The target is the HTH-type transcriptional regulator YceK, or possibly a single domain of it. The site addressed here spans its β-strands and the neighboring loops and helices, and the binder is a nanobody (VHH).

Target sequence: MNIKQQNKKQVLVPMLKALADETRLDIVRTLRDTPGELSCGDIGERMSIAKSTASYHFRTLREAGLISTRKDIRTKYVSLRRDVFDEYLPGFLDSL

Starting nanobody: EVQLVESGGGLVQAGGSLRLSCVASGITVEKRELAWYRQPPGNERDWVATIYKGEIRYADSVKGRFTVSRDNAKNTLYLQMNSLEPEDTATYYCWDFKNEIWGQGTLVTVSS

This is the structural model for those sequences.
């Protein structure tokens, strides 16, 4: 087993656990379909969920390496780590 | 060390054109998900365009006017800006999604 295959096995279960939630799958679908970034507020509005609920889901996805975050002034933005999906879950984004 | 260095900004009249450059080191632009953002004075950074592999996506406000390209030999990402409007006035930045790193930015001022 090579180093790349060992790394894939080490991260795959946490990724699948992070994706095993309908709200987080909807967040991923929204990010996949939106060019660029969305703020936490934008996603909360689109999904009709409280900001605290959205923040929880973002943390779970970020800790699994599936999204990137940046803060600008007072706003937190999220974007999809397409490179991570292409590397570890090929075809997953297209199949959602 | 990963670095992004933007250049090519300046003062231009409305309707004019500029080409911005983002020279990368520590990464290879060819396969990297990279973006152009812009920050108008006193505002948050707005997404402009993203390139990943062979796909390029644009913000609606720049579609048809701005074009992203890259030169893999020079490890450089370009933003060709045509039909510039005063609303395009901003500091323009490169963004590397993987390392979450900005360049220092290059200022574009579009006068009416």

Residues are numbered sequentially along each chain, without an antibody numbering scheme. Every structure and outcome described here is a computed view of the interface, and none is a laboratory measurement.

The site includes a strand running through target Ser68, Thr69 and Arg70, and a charged patch formed by target Arg81, Arg82, Asp83 and Asp86. In the starting model, nanobody Phe97 and Glu100 in CDR3 lie along the strand, while Glu33, Tyr52, Lys53 and Lys98 face the patch. The framework also takes part, through Tyr37, Glu44, Arg45, Trp47 and Trp102. Each variant is made from the best design so far, called the reference, and is compared with it. All changes are to the nanobody.

Changing Glu100 to Asp in CDR3 decreases predicted affinity. The glutamate rests against target Ser68 and hydrogen-bonds both to it and to the backbone of Thr69. Aspartate keeps the charge but is one methylene shorter, so it may fail to reach these partners. This remains an inference, because the variant cannot be placed reliably on the target.

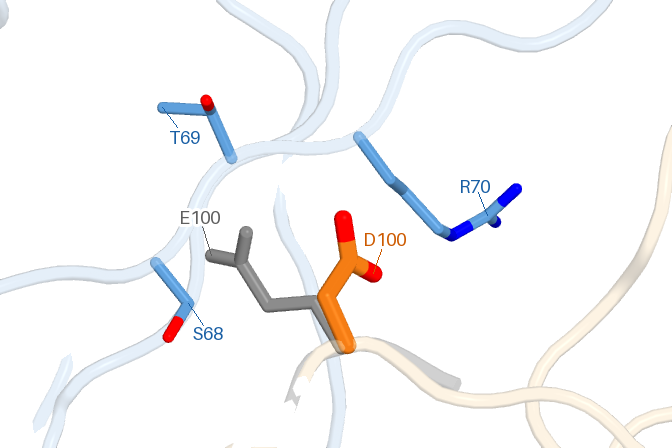
Glu100 to Asp is overlaid on the reference pose, with the old side chain in gray, the new one in orange, and target Ser68, Thr69 and Arg70 in blue. Each close-up shows one of several predicted models, with close polar atoms joined by dashes; some don't hold up in repeat predictions, and the text doesn't count them.

Combining Tyr52 to Arg, Lys98 to Phe and Glu100 to Gln gives a predicted loss. In the reference, Tyr52 of CDR2 lies against target Arg82 and Asp86 and hydrogen-bonds to the latter, Lys98 touches target Arg81, and Glu100 holds the strand. The variant has no dependable binding geometry. An arginine beside target Arg82 could be repelled, but its effect cannot be separated from the others.

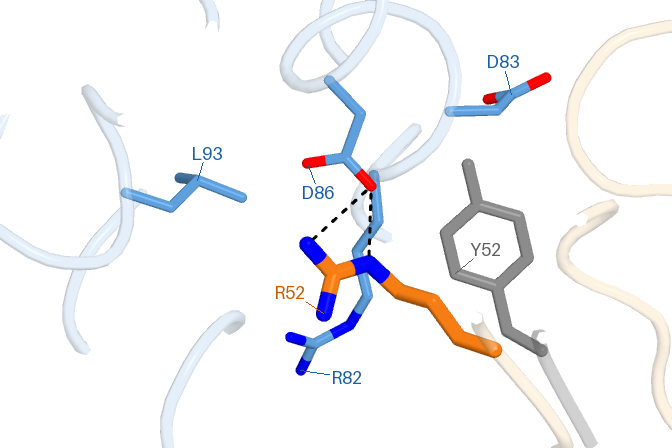
Tyr52 to Arg is shown with target Arg82, Asp83, Asp86 and Leu93.

With Glu33 to Gln in CDR1, predicted affinity rises sharply. The glutamate forms a salt bridge with target Arg82, but also sits close to the negative charge of Asp83. Glutamine gives up the salt bridge, settles against target Asp83 and hydrogen-bonds to the backbone of Leu80, Arg82 and Asp83. A neutral amide of similar size probably suits this spot because it removes the repulsion and can donate hydrogen bonds as well as accept them.

Elsewhere, nanobody Phe97 gains packing against target Ser68. Nanobody Glu44 comes near the like charge of target Asp72 and loses its hydrogen bond to Thr75, and nanobody Glu100 loses its bond to target Ser68. This variant becomes the reference, and Gln33 is carried forward.

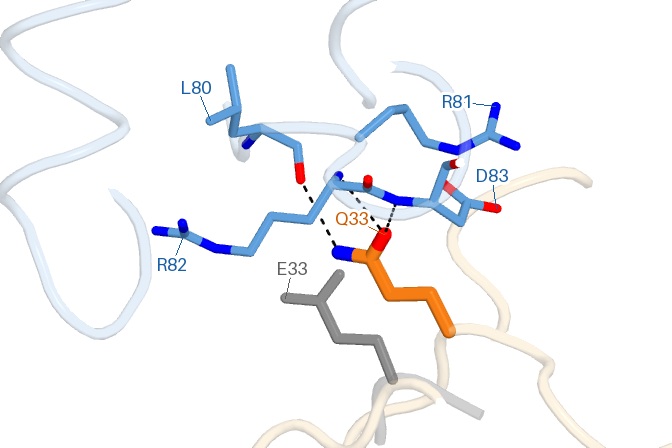
Glu33 to Gln is shown with target Leu80, Arg81, Arg82 and Asp83.

The change of Phe97 to Leu in CDR3 is computed to be unfavorable. Both residues make a backbone hydrogen bond to target Ser68 and lie against it, but only phenylalanine also covers target Ser79. The broad aromatic ring seems to span these strand residues in a way that the smaller leucine cannot.

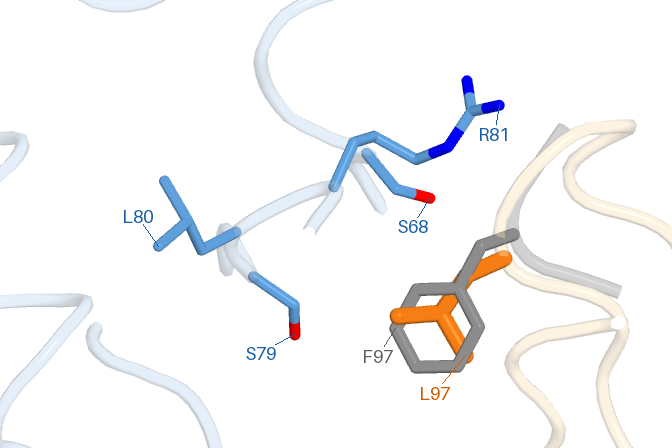
Phe97 to Leu appears beside target Ser68, Ser79, Leu80 and Arg81.

When Lys53 to His, Arg57 to Asn and Lys98 to Thr are made together, predicted affinity falls steeply. In CDR2, His53 loses the salt bridge to target Asp86, while Asn57 stays against target Pro35 but lacks the arginine's hydrogen bond to the backbone of Thr34. Thr98 still touches target Arg81 and adds a hydrogen bond to Asp83, whose backbone no longer bonds to nanobody Gln33. These losses apparently outweigh both the removal of a positive charge near target Arg82 and a new salt bridge to that residue from nanobody Glu55.

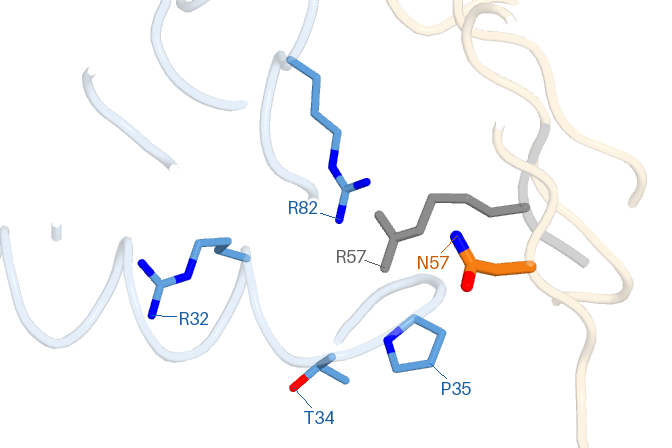
Arg57 to Asn is shown with target Arg32, Thr34, Pro35 and Arg82.

A variant carrying Tyr52 to Lys, Arg57 to Glu and Lys98 to Gln shows a large predicted loss. The new charges look complementary, with Lys52 replacing a residue near target Asp83 and Asp86, and Glu57 one near target Arg82. Yet no trustworthy pose emerges. Charge matching may be a poor substitute for the packing and hydrogen bonds of Tyr52 and Arg57, although the change at position 98 could also contribute.

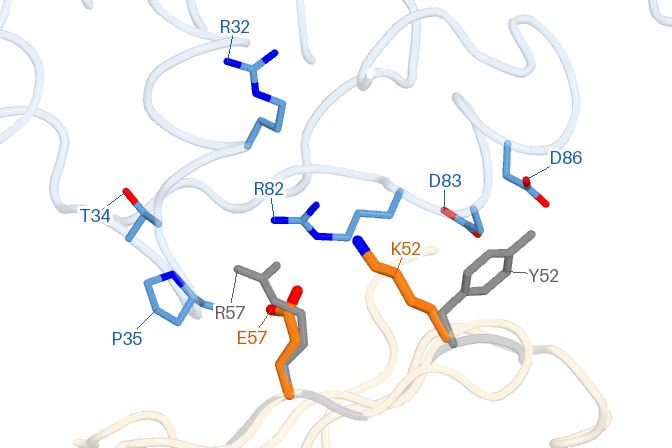
Arg57 to Glu and Tyr52 to Lys are overlaid on the reference pose near target Thr34, Pro35, Arg82, Asp83 and Asp86.

Together, Thr28 to Asp, Phe97 to Leu and Lys98 to Glu are predicted to destabilize the complex. Position 28 in CDR1 has no lasting contact with the target in either form. Glu98 gains a salt bridge to target Arg81 but approaches the like charge of Asp83, and Leu97 again loses contact with target Ser79. Since the leucine is unfavorable alone, this result says little about the charge reversal itself.

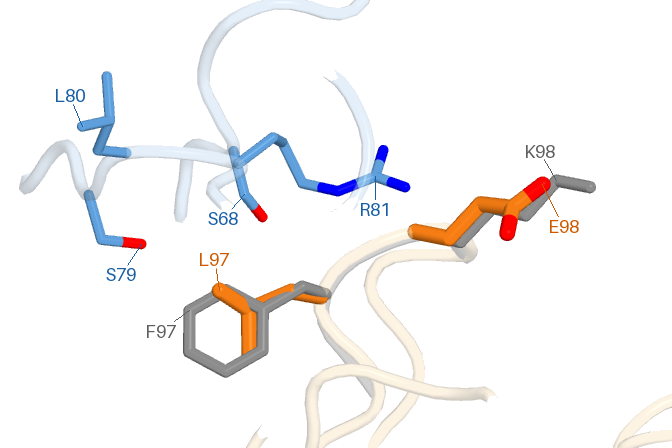
Phe97 to Leu and Lys98 to Glu are shown with target Ser68, Ser79, Leu80 and Arg81.

With Lys53 to Glu, Arg57 to Ile and Phe97 to Met, predicted affinity decreases greatly. Reversing the charge at position 53 removes the salt bridge to target Asp86. Ile57 keeps contact with target Pro35, but its side chain cannot hydrogen-bond to Thr34. Met97 retains the backbone bond to target Ser68 and the contact with Ser79, yet no longer packs against Ser68. Like leucine, it reproduces only part of the ring's footprint.

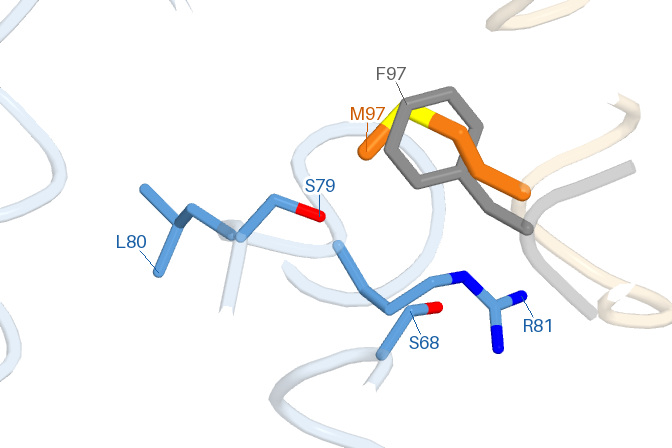
Phe97 to Met appears beside target Ser68, Ser79, Leu80 and Arg81.

The combination of Lys53 to Arg, Phe97 to Asp and Lys98 to Leu is computed to be strongly unfavorable. Its placement is too uncertain for new contacts to be read. Arg53 could in principle still pair with target Asp86, and Leu98 could still lean on target Arg81. Exchanging the ring at position 97 for a small carboxylate is chemically the most drastic step, though this variant does not isolate it.

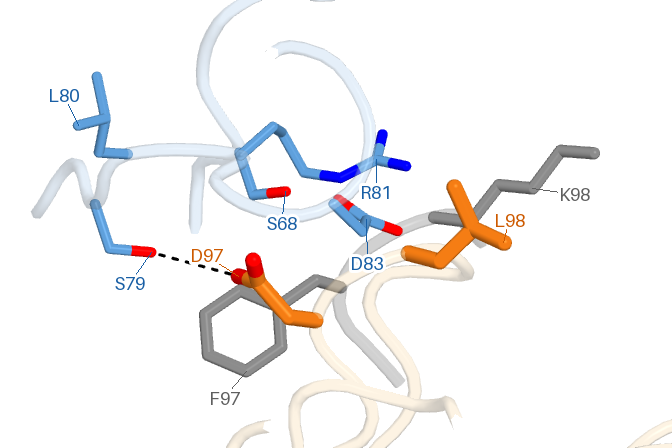
Phe97 to Asp and Lys98 to Leu are shown with target Ser68, Ser79, Arg81 and Asp83.

Changing Arg32 to His in CDR1 leaves predicted affinity essentially unchanged. Neither side chain engages the target consistently, which fits a tolerant position even though it adjoins nanobody Gln33. The reference stays as it is.

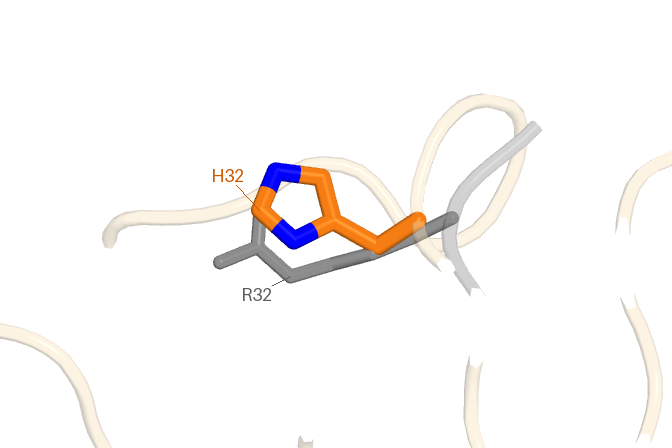
Arg32 to His is shown with no target residue near enough to draw.

Made alone, Phe97 to Asp produces a large predicted loss. The ring that covers target Ser68 and Ser79 is gone, and the nanobody no longer has a well-defined pose. Aspartate offers little packing surface and is costly to remove from water, which may explain why it fares worse than leucine. This change could be enough to account for the loss in the earlier combination that contains it.

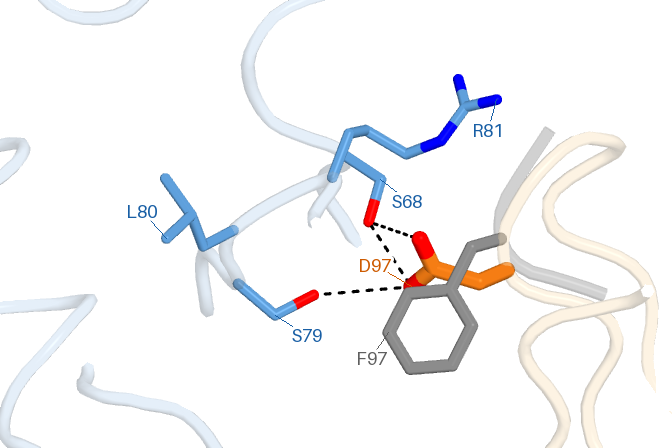
Phe97 to Asp appears beside target Ser68, Ser79, Leu80 and Arg81.

When Thr28 to Ile and Arg32 to His in CDR1 are joined by Gly54 to Asp in CDR2, predicted affinity increases. None of these positions makes a persistent target contact before or after, so the contacts do not explain the gain. An effect on loop conformation is possible. His32 is neutral alone, which points to the other changes or to the combination, without singling out any one. All three are carried forward with Gln33 in the new reference.

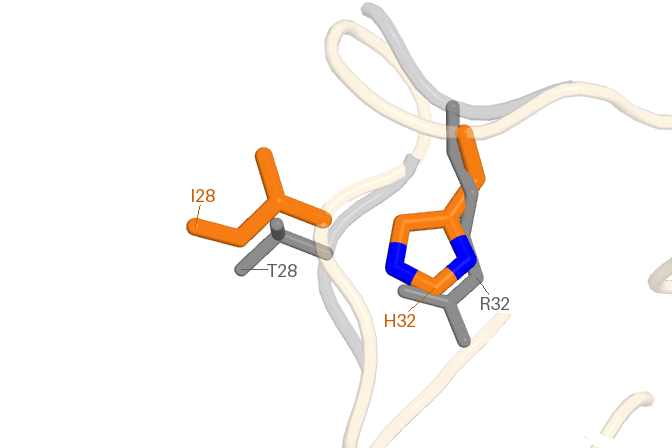
Thr28 to Ile and Arg32 to His are shown with no target residue close enough to include.

Introducing Gln33 to Asn, Lys53 to Ile and Arg57 to Leu makes predicted affinity fall sharply. With no reliable pose for the variant, only the reference contacts offer an explanation. Asparagine keeps the amide but may be too short to reach the backbone of target Leu80, Arg82 and Asp83, and isoleucine cannot form the salt bridge to Asp86. Leucine replaces an arginine that, in this reference, rests on target Pro35 without bonding to Thr34.

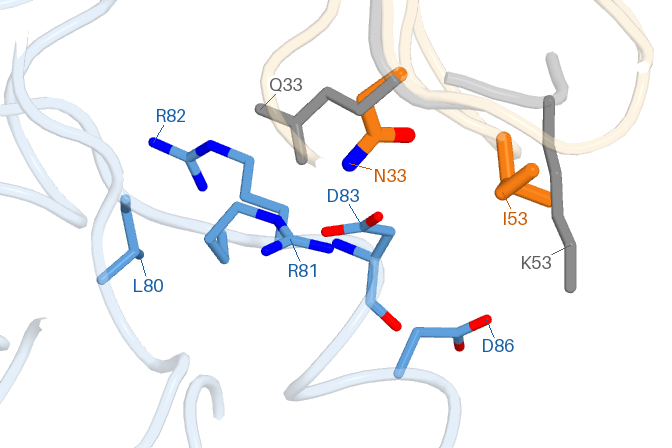
Gln33 to Asn and Lys53 to Ile are overlaid on the reference pose near target Leu80, Arg82, Asp83 and Asp86.

The set Tyr52 to Leu, Phe97 to Tyr and Lys98 to Tyr is predicted to destabilize the complex severely. Leu52 touches target Arg82 and Asp83 but loses the tyrosine's packing and hydrogen bond with Asp86, and the salt bridge from nanobody Lys53 to that aspartate also disappears. Tyr97 keeps its backbone bond and contact with target Ser79, but not the packing against Ser68. Tyr98 stays on target Arg81 and reaches the target's N-terminus, hydrogen-bonding to Asn2 and the backbone of Lys4. These additions do not appear to compensate for the contacts lost within the site.

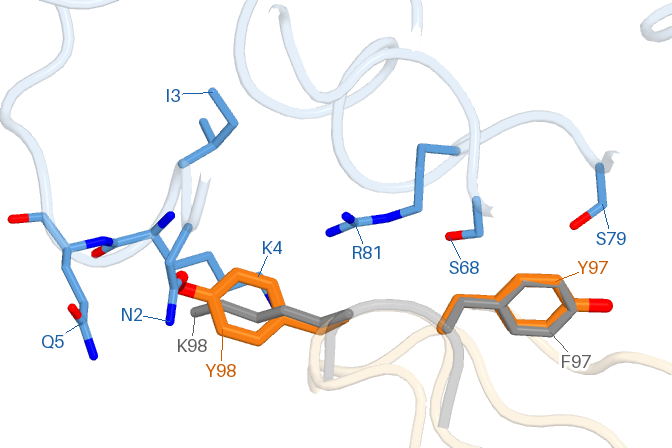
Lys98 to Tyr and Phe97 to Tyr are shown with target Asn2, Lys4, Ser68, Ser79 and Arg81.

The change of Ile56 to Leu in CDR2 is computed to be roughly neutral. Neither isomer has a stable contact with the target. The neighboring nanobody Arg57 gains packing against target Arg82, with no evident benefit, and the change is not kept.

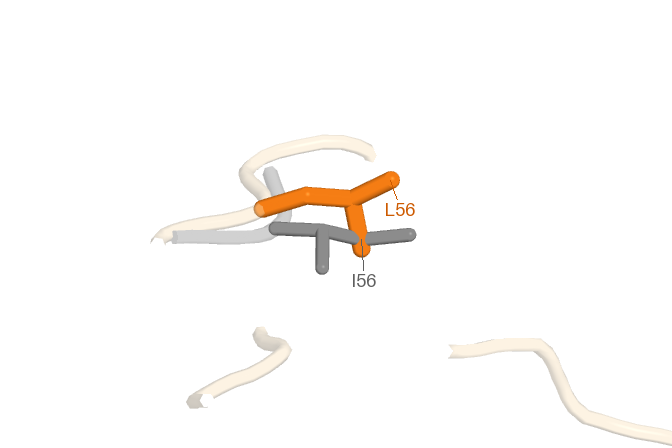
Ile56 to Leu is shown with no target residue within drawing distance.

For Gln33 to Tyr, Lys53 to Arg and Glu100 to Asp together, the predicted loss is large. The variant cannot be positioned with confidence. A bulky tyrosine is unlikely to reproduce the glutamine's bonds to the target backbone, and arginine may alter the pairing with target Asp86. Asp100, already unfavorable in the starting design, shortens a side chain that here forms a salt bridge with target Arg62 as well as contacting Ser68 and Thr69.

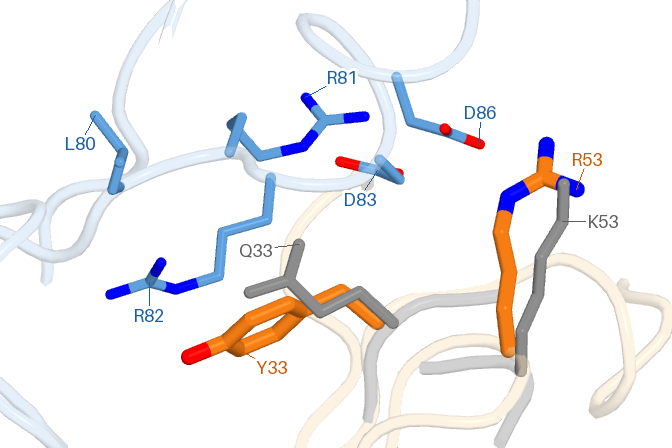
Gln33 to Tyr and Lys53 to Arg are overlaid on the reference pose near target Leu80, Arg82, Asp83 and Asp86.

With Tyr52 to His, Arg57 to His and Glu100 to Asp, predicted affinity decreases steeply. The original residues contact target Asp83 and Asp86, Pro35, and Arg62 and the strand, respectively. Each replacement has a shorter reach, so several parts of the interface may loosen at once, although the modelled arrangement is too uncertain to confirm this.

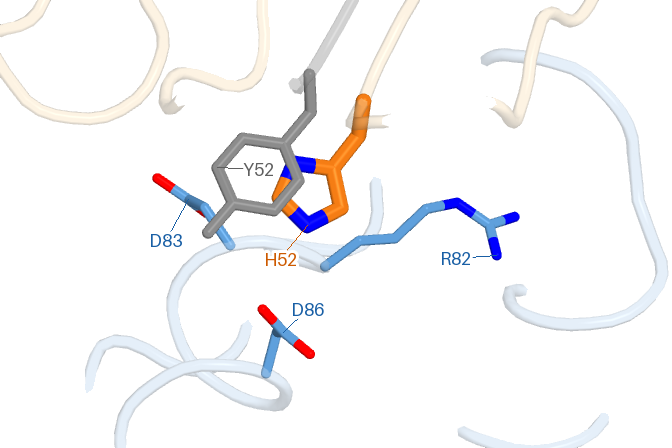
Tyr52 to His appears beside target Arg82, Asp83 and Asp86.

On its own, Lys53 to Ala is computed to be unfavorable. The salt bridge to target Asp86 is lost, and the methyl group makes no regular contact in its place. This variant isolates the lysine's contribution and suggests that losing the ion pair is part of the cost in the earlier combinations that disrupt it.

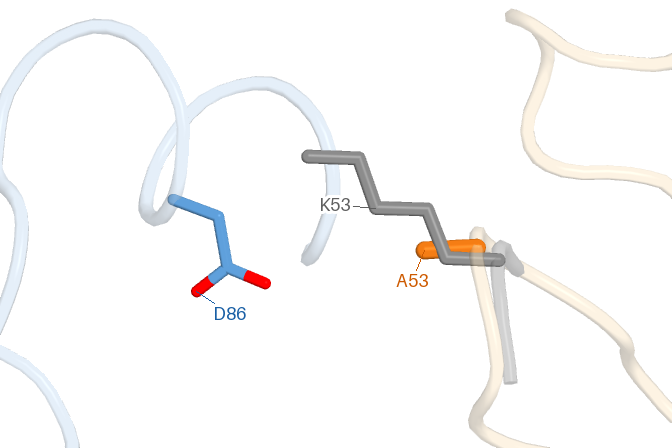
Lys53 to Ala is shown with target Asp86.

Combining Arg57 to Trp, Trp95 to Asp and Lys98 to Thr causes a large fall in predicted affinity. In the reference, these residues lie against target Pro35, Arg70 and Arg81, respectively, and the variant yields no credible pose. An aspartate at position 95 in CDR3 might be expected to pair with target Arg70, but it removes a broad aromatic surface, while Trp57 may crowd the target loop. The individual effects remain unresolved.

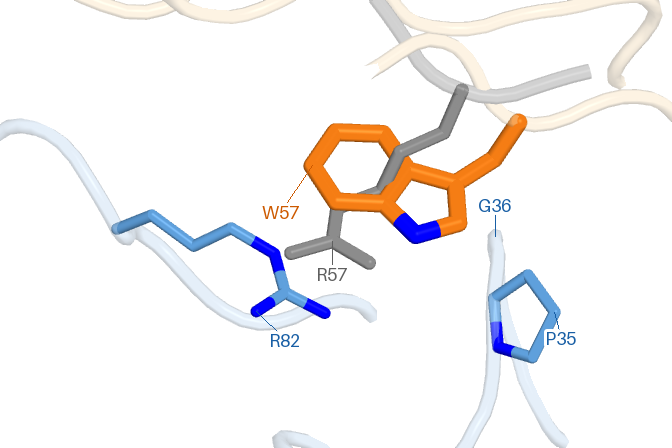
Arg57 to Trp appears beside target Pro35, Gly36 and Arg82.

The best design overall carries Thr28 to Ile, Arg32 to His, Glu33 to Gln and Gly54 to Asp. It shows a large predicted gain over the starting nanobody, and its interface is modelled with moderate confidence.

Final nanobody: EVQLVESGGGLVQAGGSLRLSCVASGIIVEKHQLAWYRQPPGNERDWVATIYKDEIRYADSVKGRFTVSRDNAKNTLYLQMNSLEPEDTATYYCWDFKNEIWGQGTLVTVSS

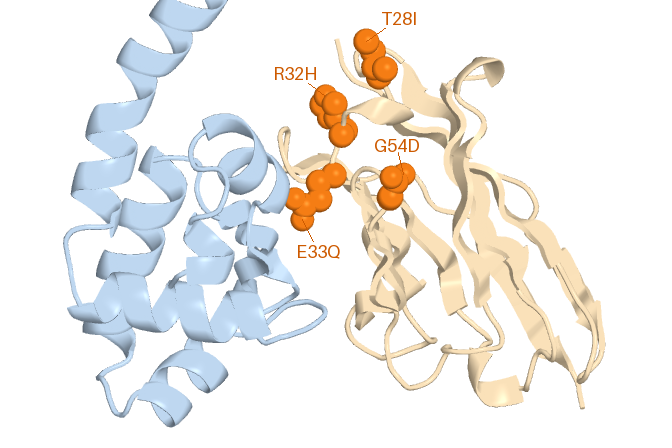
The final complex is shown with the target in pale blue, the nanobody in pale orange, and the side chains that differ from the start as orange spheres.

At the target's charged patch, the predictions favor a neutral amide with the reach of glutamine at nanobody position 33, where it bonds to the backbone of target Leu80, Arg82 and Asp83. They also favor a lysine at position 53 to pair with target Asp86. Along the strands, they favor phenylalanine at position 97 to cover target Ser68 and Ser79, and a full-length glutamate at position 100 to reach target Arg62 and Thr69. Single changes support each of these residue choices.

The case for nanobody Tyr52, Arg57, Trp95 and Lys98 is weaker because they are changed only in combinations, although every such combination gives a predicted loss. The framework contacts are untested: nanobody Tyr37 and Trp47 meet the target loop from Pro35 to Glu37, while nanobody Glu44, Arg45 and Trp102 engage the region of target Arg70, Asp72 and Tyr77.

The predictions argue against an acidic residue at position 33, a smaller or charged residue at 97, a shortened acid at 100, and removal of the positive charge at 53. They give no support to trading aromatic packing for apparent charge complementarity. They favor keeping this set of contacts intact and varying the loop positions that make no direct contact with the target.